# Nanobody variants against a possible N-acylneuraminate cytidylyltransferase

The target is a possible N-acylneuraminate cytidylyltransferase from Pasteurellaceae.

Target sequence: MLTDQDIFNRYQVKKAEFEKQADITLVGHSLFDMWSDISPEIQLRGKRVANLGISGVSARQYLDVIIKPQLINYLGKKVFIFLGVNDIVKEPEYSHAKVLDWICDIWQALVKISPESEFFLLEATPVNNIATTDNSSIMALNDYLRENCPERLTFIDTWQDFVGKDGKLDLTLCTDGLHFNRKGYEVLTRKLTQYL

Starting nanobody, numbered sequentially along the chain: QLQLVESGGGLVQAGGSLRLSCTASGSTVIMGWFRQGPGKEREFVASISAGGGSTYYVDSVKGRFTISRDNAKNTLYLQMNSLKSEDTAVYYCAAASSSDYYGELHWGKGTRVTVSS

The two are predicted to dock like this:
Amino acid sequence: MLTDQDIFNRYQVKKAEFEKQADITLVGHSLFDMWSDISPEIQLRGKRVANLGISGVSARQYLDVIIKPQLINYLGKKVFIFLGVNDIVKEPEYSHAKVLDWICDIWQALVKISPESEFFLLEATPVNNIATTDNSSIMALNDYLRENCPERLTFIDTWQDFVGKDGKLDLTLCTDGLHFNRKGYEVLTRKLTQYL
Amino acid sequence: QLQLVESGGGLVQAGGSLRLSCTASGSTVIMGWFRQGPGKEREFVASISAGGGSTYYVDSVKGRFTISRDNAKNTLYLQMNSLKSEDTAVYYCAAASSSDYYGELHWGKGTRVTVSS
Repeated sequence: MLTDQDIFNRYQVKKAEFEKQADITLVGHSLFDMWSDISPEIQLRGKRVANLGISGVSARQYLDVIIKPQLINYLGKKVFIFLGVNDIVKEPEYSHAKVLDWICDIWQALVKISPESEFFLLEATPVNNIATTDNSSIMALNDYLRENCPERLTFIDTWQDFVGKDGKLDLTLCTDGLHFNRKGYEVLTRKLTQYL
Repeated sequence: QLQLVESGGGLVQAGGSLRLSCTASGSTVIMGWFRQGPGKEREFVASISAGGGSTYYVDSVKGRFTISRDNAKNTLYLQMNSLKSEDTAVYYCAAASSSDYYGELHWGKGTRVTVSS
């Protein structure tokens, strides 16, 4: 499990990205962070992207390590938030309500930075044969967040774009049953482009 | 497992220069340098993106230190100029690999830099 110090160290090595001014800001965990490893210059309808994803991060950690110390000072006009799934396995205080509270605290802080931005919360995507997390737990979290998101935080359904015929993450879209390959990121690109 | 080996530390007089190297056993994406002075916590020094196009430095080393990388050799460098006594520390290489399941940073064992007056 990555500690708060591990998350802060990862942030520190990415500070250049946190200082980048862009049209689109990605706030999230490994599924955003690792996107830059595959696509060093992420392409979303020709717009510049600042990738503020931190691999392994929970929503609680993003709030405590990144948001509360005010480490984000620039946001694009579109802000996509992709957090919550790591909380299931990492946070002793985990509940659906706690994850919603942490995400809403993050969102409120981001609104204060850029009141004119549009904010989106991505549904957590499915997994395939992951020992620590199963799809029933992820779906339960997704259902709760979808039903309880504030009006100005638009929930983006992703599950049907990534699930295969067996009800698990489509293995043609990922490397390990969780993390996306290039084809997985093409699907994500098409999805996010719908909201630009 | 990704292995990182630092070298190039040593004793140098204030105002002098030193170049640190860090060789990785495999492909890396983001890389950086941290340091730990006597009785202090480990602190960030500098980082560089996978392609080398974006760099970042803590304020106390800006203009004096230059981070660079040679991806063909899997090697990270830190050129340290105008060294001060407060730069005395063990310097650690940190890197992420695209093959890491959790996206964690890997650390070298460090190389000692001592700046004498």

Every structure and binding outcome described here is computed rather than measured.

## Variant 1

The binder receives Thr55Leu and Tyr102Leu. Its Thr55 only grazes target Ala16, while Tyr102 brushes target Leu2, Met34, Ser55 and Gly56. Would you expect these mutations to loosen its hold?

Prediction: Yes, greatly, and the starting design remains the parent. No reliable pose emerges, and the faint original contacts do not explain the loss.

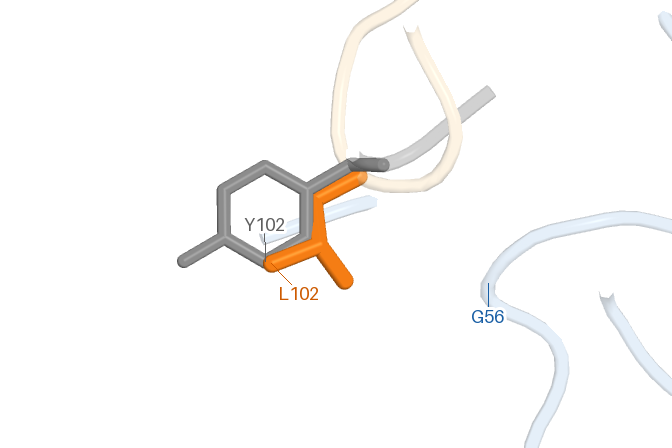
Tyr102Leu near target Gly56, with the old side chain gray, the new one orange and the target blue. The close-ups each come from a single predicted structure, whose polar contacts are dashed; the description keeps to bonds found in a majority of the models.

## Variant 2

Tyr56Glu replaces a ring lying against target Lys15, Ala16 and Glu19, and Glu104Tyr changes a residue touching target Leu2. Is this variant a stronger predicted binder?

Prediction: No, it is far weaker, with no dependable pose. Losing the ring and putting an acid near target Glu19 may be costly, though either mutation could be responsible.

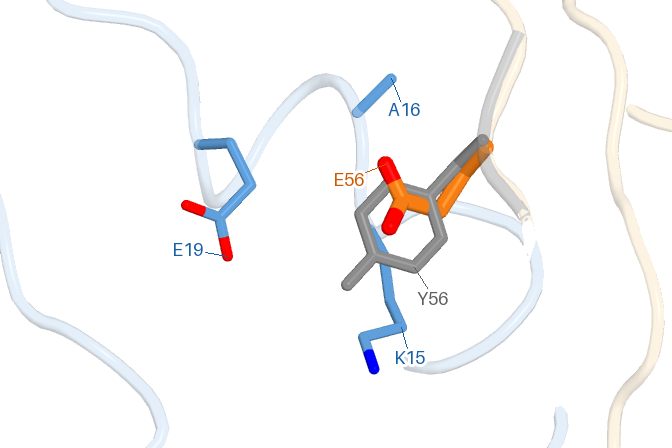
Tyr56Glu, laid onto the parent's pose, with target Lys15, Ala16 and Glu19.

## Variant 3

Binder Thr55 makes only glancing contact with target Ala16. How would Thr55Arg alone change the modelled engagement?

Prediction: It weakens engagement sharply, leaving the binder's placement uncertain. Both variants with a larger residue here fare badly, so the position may need a compact side chain.

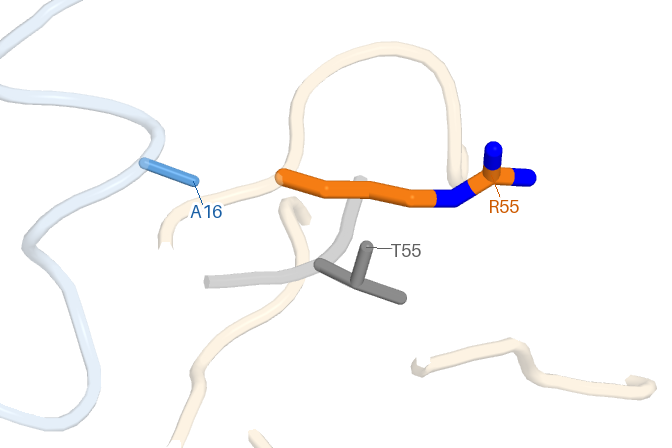
Thr55Arg beside target Ala16.

## Variant 4

Binder Tyr101 rests against target Ile130 and Asp176, and its backbone hydrogen-bonds to target His179. Is the Tyr101His variant expected to be stronger or weaker than the parent?

Prediction: Neither, it is about on par, and tyrosine stays. Histidine keeps the backbone bond, touches target Asp176 and His179, and hydrogen-bonds to Asp176. That polar contact may offset the lost packing against target Ile130.

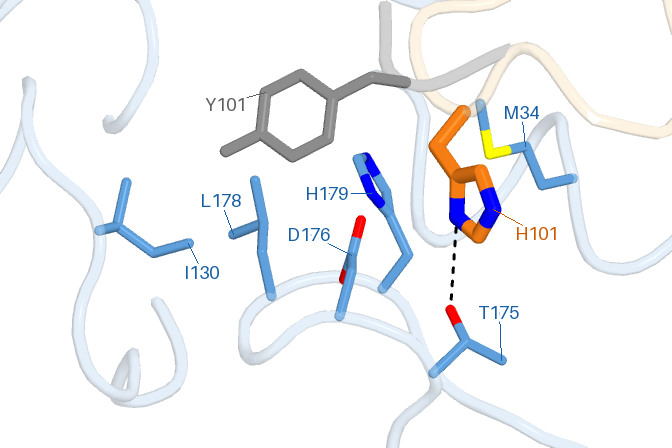
Tyr101His among target Met34, Ile130, Thr175, Asp176, Leu178 and His179.

## Variant 5

Binder Ser98 has no steady target contact, and Tyr102 skims target Leu2, Met34, Ser55 and Gly56. Suppose someone swaps in Ser98Leu and Tyr102Glu. Would that be an upgrade for predicted binding?

Prediction: Yes, an upgrade, and this becomes the parent. Leu98 reaches target Asp37, while Glu102 hydrogen-bonds to the backbone of target Met1. Leucine's longer reach and glutamate's ability to accept hydrogen bonds could both contribute.

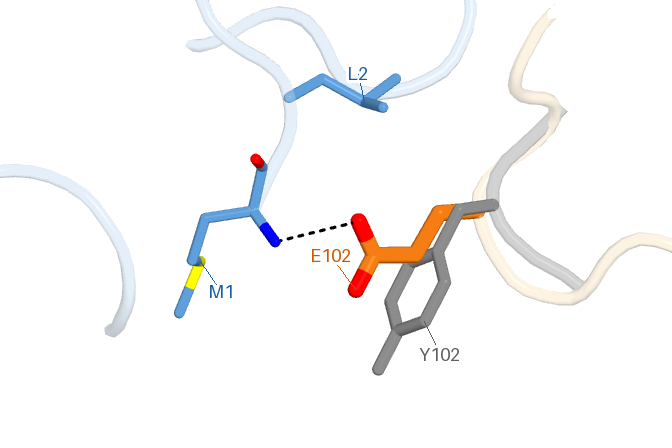
Tyr102Glu with target Met1 and Leu2.

## Variant 6

In this parent, Glu104 grazes target Leu2 and Leu105 sits against target Asn9. Would you expect Glu104Ala with Leu105Ile to loosen the binder's hold?

Prediction: Yes, severely, and no convincing complex forms. Isoleucine branches closer to the backbone than leucine and may fit the target helix poorly, but the alanine could also matter.

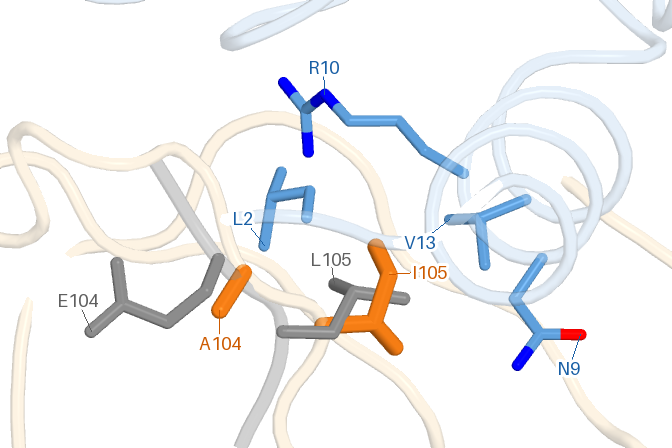
Leu105Ile and Glu104Ala with target Leu2, Asn9, Arg10 and Val13.

## Variant 7

Val29Thr changes a binder residue touching target Asp37, and Glu104Leu changes one that scarcely reaches target Leu2. Is this variant a stronger binder in the model?

Prediction: Yes, stronger, and both mutations carry forward. Thr29 still touches target Asp37, and Leu104 settles against target Leu2 and Asp6, although binder Glu102 loses its bond to target Met1. Threonine's hydroxyl may suit its acidic neighbor, and leucine offers nonpolar packing. This pair alone cannot show which matters.

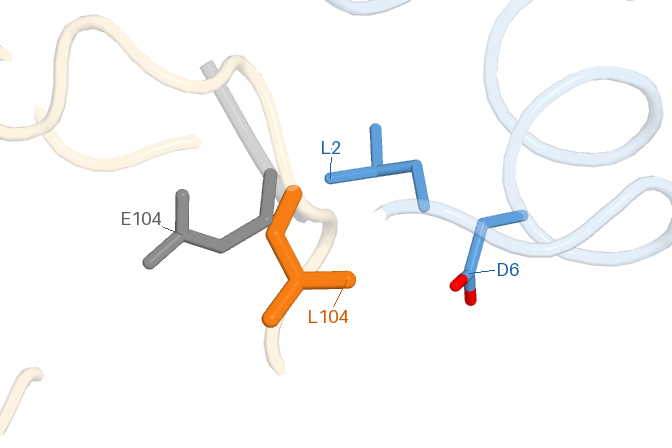
Glu104Leu with target Leu2 and Asp6.

## Variant 8

Binder Ile30 lies against target Val13 and Lys14, while Glu102 lightly touches target Leu2, Met34, Ser55 and Gly56. How would Ile30Pro with Glu102Trp change the computed engagement?

Prediction: It weakens engagement greatly, and the pose shifts. Pro30 keeps only target Lys14, and Trp102 meets target Met1. Binder Ser54, Leu98 and Tyr101 gain contacts with target Ala16, Asp37 and Leu178, respectively, but Thr29 loses target Asp37 and Phe44 loses target Val13. Reduced hydrophobic cover over Val13 is a plausible cause, though neither mutation is isolated.

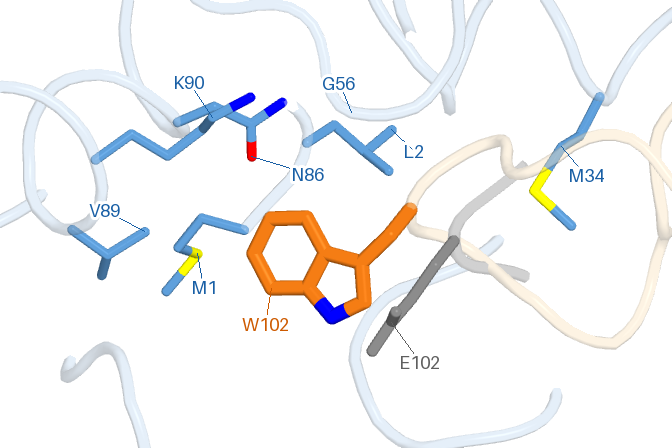
Glu102Trp with target Met1, Leu2, Met34, Gly56, Asn86, Val89 and Lys90.

## Variant 9

Leu104Glu restores the binder's original glutamate where leucine contacts target Leu2 and Asp6. Is this variant a stronger or weaker predicted binder than the parent?

Prediction: Neither, it is roughly level, and leucine stays. Glu104 merely brushes target Leu2. Leucine's extra packing therefore seems to add little, suggesting that Val29Thr contributes to the gain in variant 7.

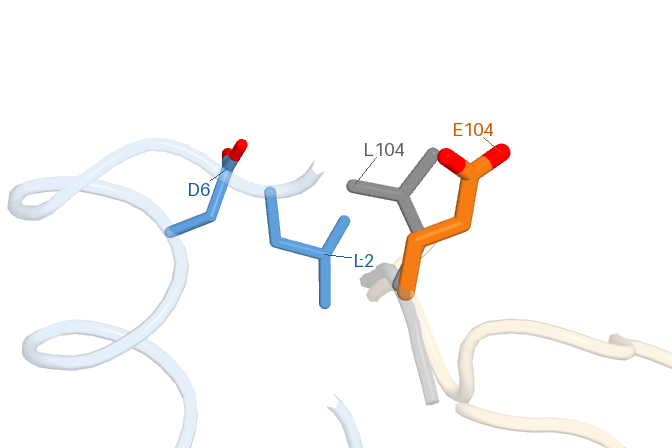
Leu104Glu with target Leu2 and Asp6.

## Variant 10

Binder Thr29 touches target Asp37, and Tyr101 now rests on target Met34, Asp176 and His179. If you introduce Thr29His and Tyr101Trp, does predicted binding go down?

Prediction: Yes, it drops steeply. His29 contacts target Ser36 and Asp37, while Trp101 keeps only target His179, through packing and a backbone hydrogen bond. Binder Leu98 gains target Asp37, but Phe44 loses target Val13 and Leu104 loses target Asp6. Added bulk at either position may disturb the wider fit.

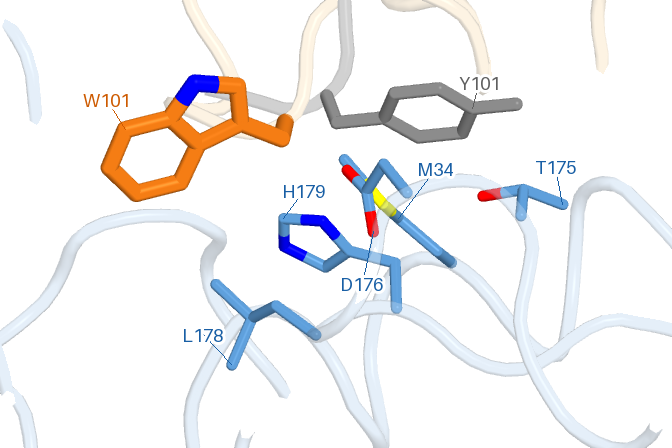
Tyr101Trp among target Met34, Thr175, Asp176, Leu178 and His179.

## Variant 11

Suppose someone swaps in Thr29Gly, removing a binder side chain that lies against target Asp37. Would that be an upgrade for modelled binding?

Prediction: Yes, an upgrade, and this is the new parent. Gly29 hardly touches target Asp37, but binder Leu98 regains its contact there. A small, flexible residue may give the leucine room to settle.

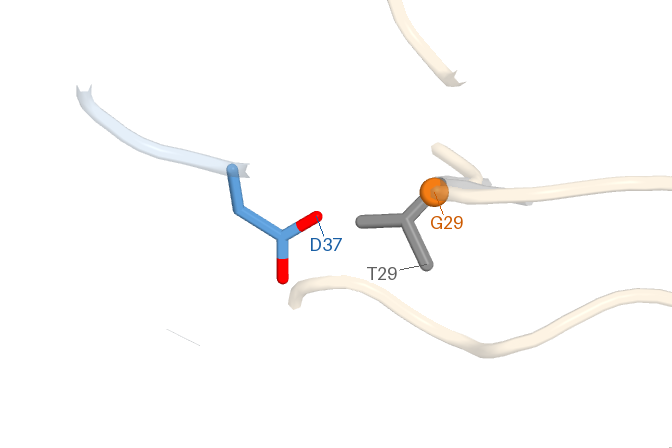
Thr29Gly beside target Asp37.

## Variant 12

The backbone of binder Gly103 hydrogen-bonds to target Arg10, and Leu105 nestles against target Asn9, Arg10 and Val13. Would you expect Gly103Leu with Leu105Glu to loosen the hold?

Prediction: Yes, drastically, with no trustworthy pose. A side chain at 103 could distort the binder's loop, and a charge at 105 probably suits nonpolar target Val13 poorly. Their effects cannot be separated.

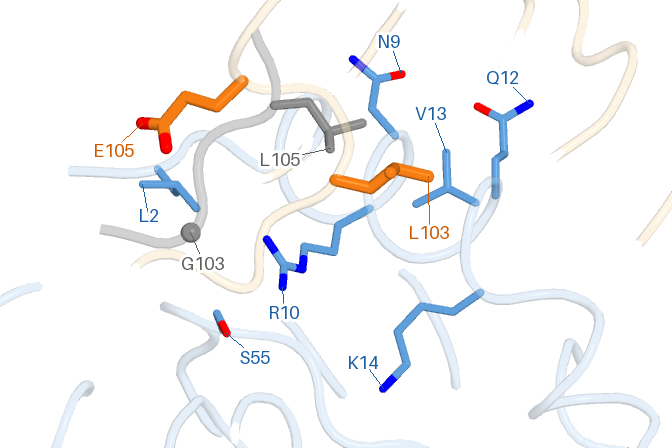
Leu105Glu and Gly103Leu, laid onto the parent's pose, with target Leu2, Asn9, Arg10, Gln12, Val13, Lys14 and Ser55.

## Variant 13

Binder Tyr56 lies along target Lys15, Ala16 and Glu19, now hydrogen-bonding to Glu19, while Asp100 grazes target Met34. Is the variant with Tyr56Arg and Asp100Tyr expected to bind more strongly?

Prediction: No, it is much weaker and cannot be placed reliably. Arginine might pair with target Glu19, but it sacrifices the ring and could repel target Lys15. With variant 2, this suggests that tyrosine suits the site better than either charge, although both variants carry a second mutation.

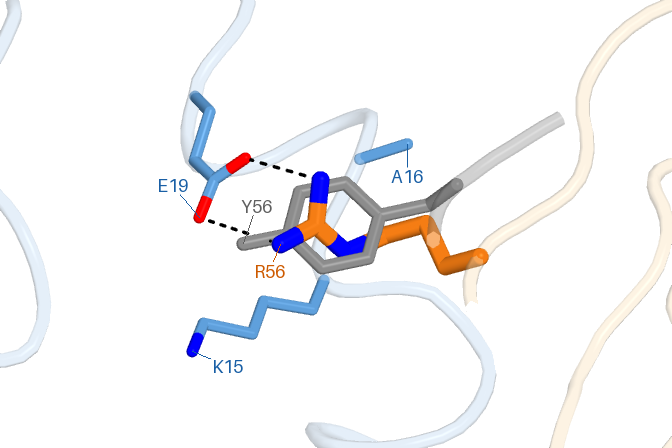
Tyr56Arg with target Lys15, Ala16 and Glu19.

## Variant 14

Binder Ser47 touches target Val13 and hydrogen-bonds to its backbone. Is the Ser47Ile variant computed to be stronger or weaker than the parent?

Prediction: Far weaker, with no well-defined pose. Isoleucine lacks the hydroxyl for that bond and probably crowds a close approach to the target helix.

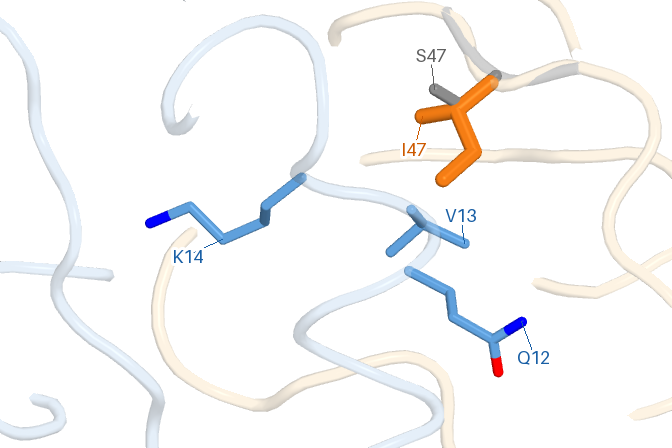
Ser47Ile, laid onto the parent's pose, with target Gln12, Val13 and Lys14.

## Variant 15

Binder Ala96 just reaches target Arg10, and Glu102 skims target Leu2, Ser55 and Gly56. If you introduce Ala96Pro and Glu102Gly, does predicted binding go down?

Prediction: Yes, it falls sharply, and no credible pose remains. Such light contacts do not explain this. Rigid proline or flexible glycine may reshape the binding loop.

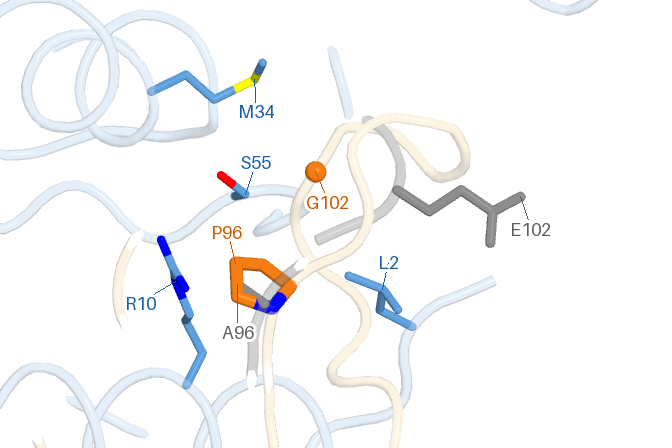
Glu102Gly and Ala96Pro with target Leu2, Arg10, Met34 and Ser55.

## What the predictions favor

The best design is variant 11, carrying Val29Gly, Ser98Leu, Tyr102Glu and Glu104Leu. It is predicted to bind far better than the start, with a confidently modelled interface.

Final sequence: QLQLVESGGGLVQAGGSLRLSCTASGSTGIMGWFRQGPGKEREFVASISAGGGSTYYVDSVKGRFTISRDNAKNTLYLQMNSLKSEDTAVYYCAAASLSDYEGLLHWGKGTRVTVSS

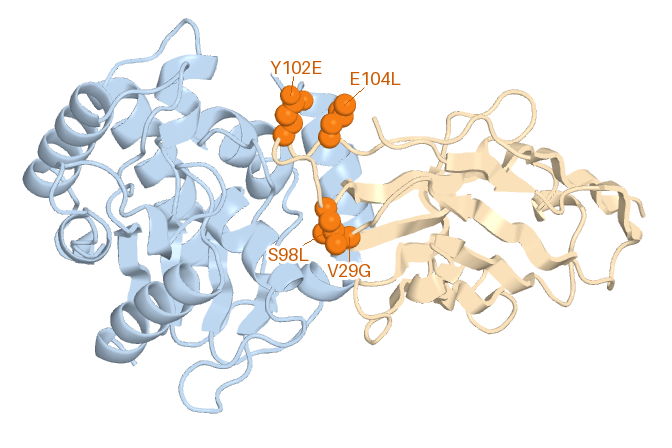
The final complex, with the target pale blue, the binder pale orange and side chains that differ from the start as orange spheres.

The predictions favor nonpolar and aromatic side chains along the target helix around Asn9 and Val13, supplied by binder Ile30, Phe34, Phe44, Leu105 and Trp107. Beside them, the small hydroxyl of Ser47 bonds to the target backbone, and Tyr56 combines ring packing with a bond to target Glu19.

In the binder's long loop, Leu98 meets target Asp37 and the Gly103 backbone bonds to target Arg10. Tyr101 covers target Met34, Asp176 and His179 and bonds to Thr175, though histidine does about as well in the starting design. Binder position 29 does best as glycine, and 104 accepts leucine or glutamate.

The clearest changes to avoid are Ser47Ile and Thr55Arg, each adding bulk at a small binder residue. Paired mutations also argue, less directly, against charges at 56 or 105, isoleucine at 105, proline at 30 or 96, and greater bulk at 29, 101 or 103.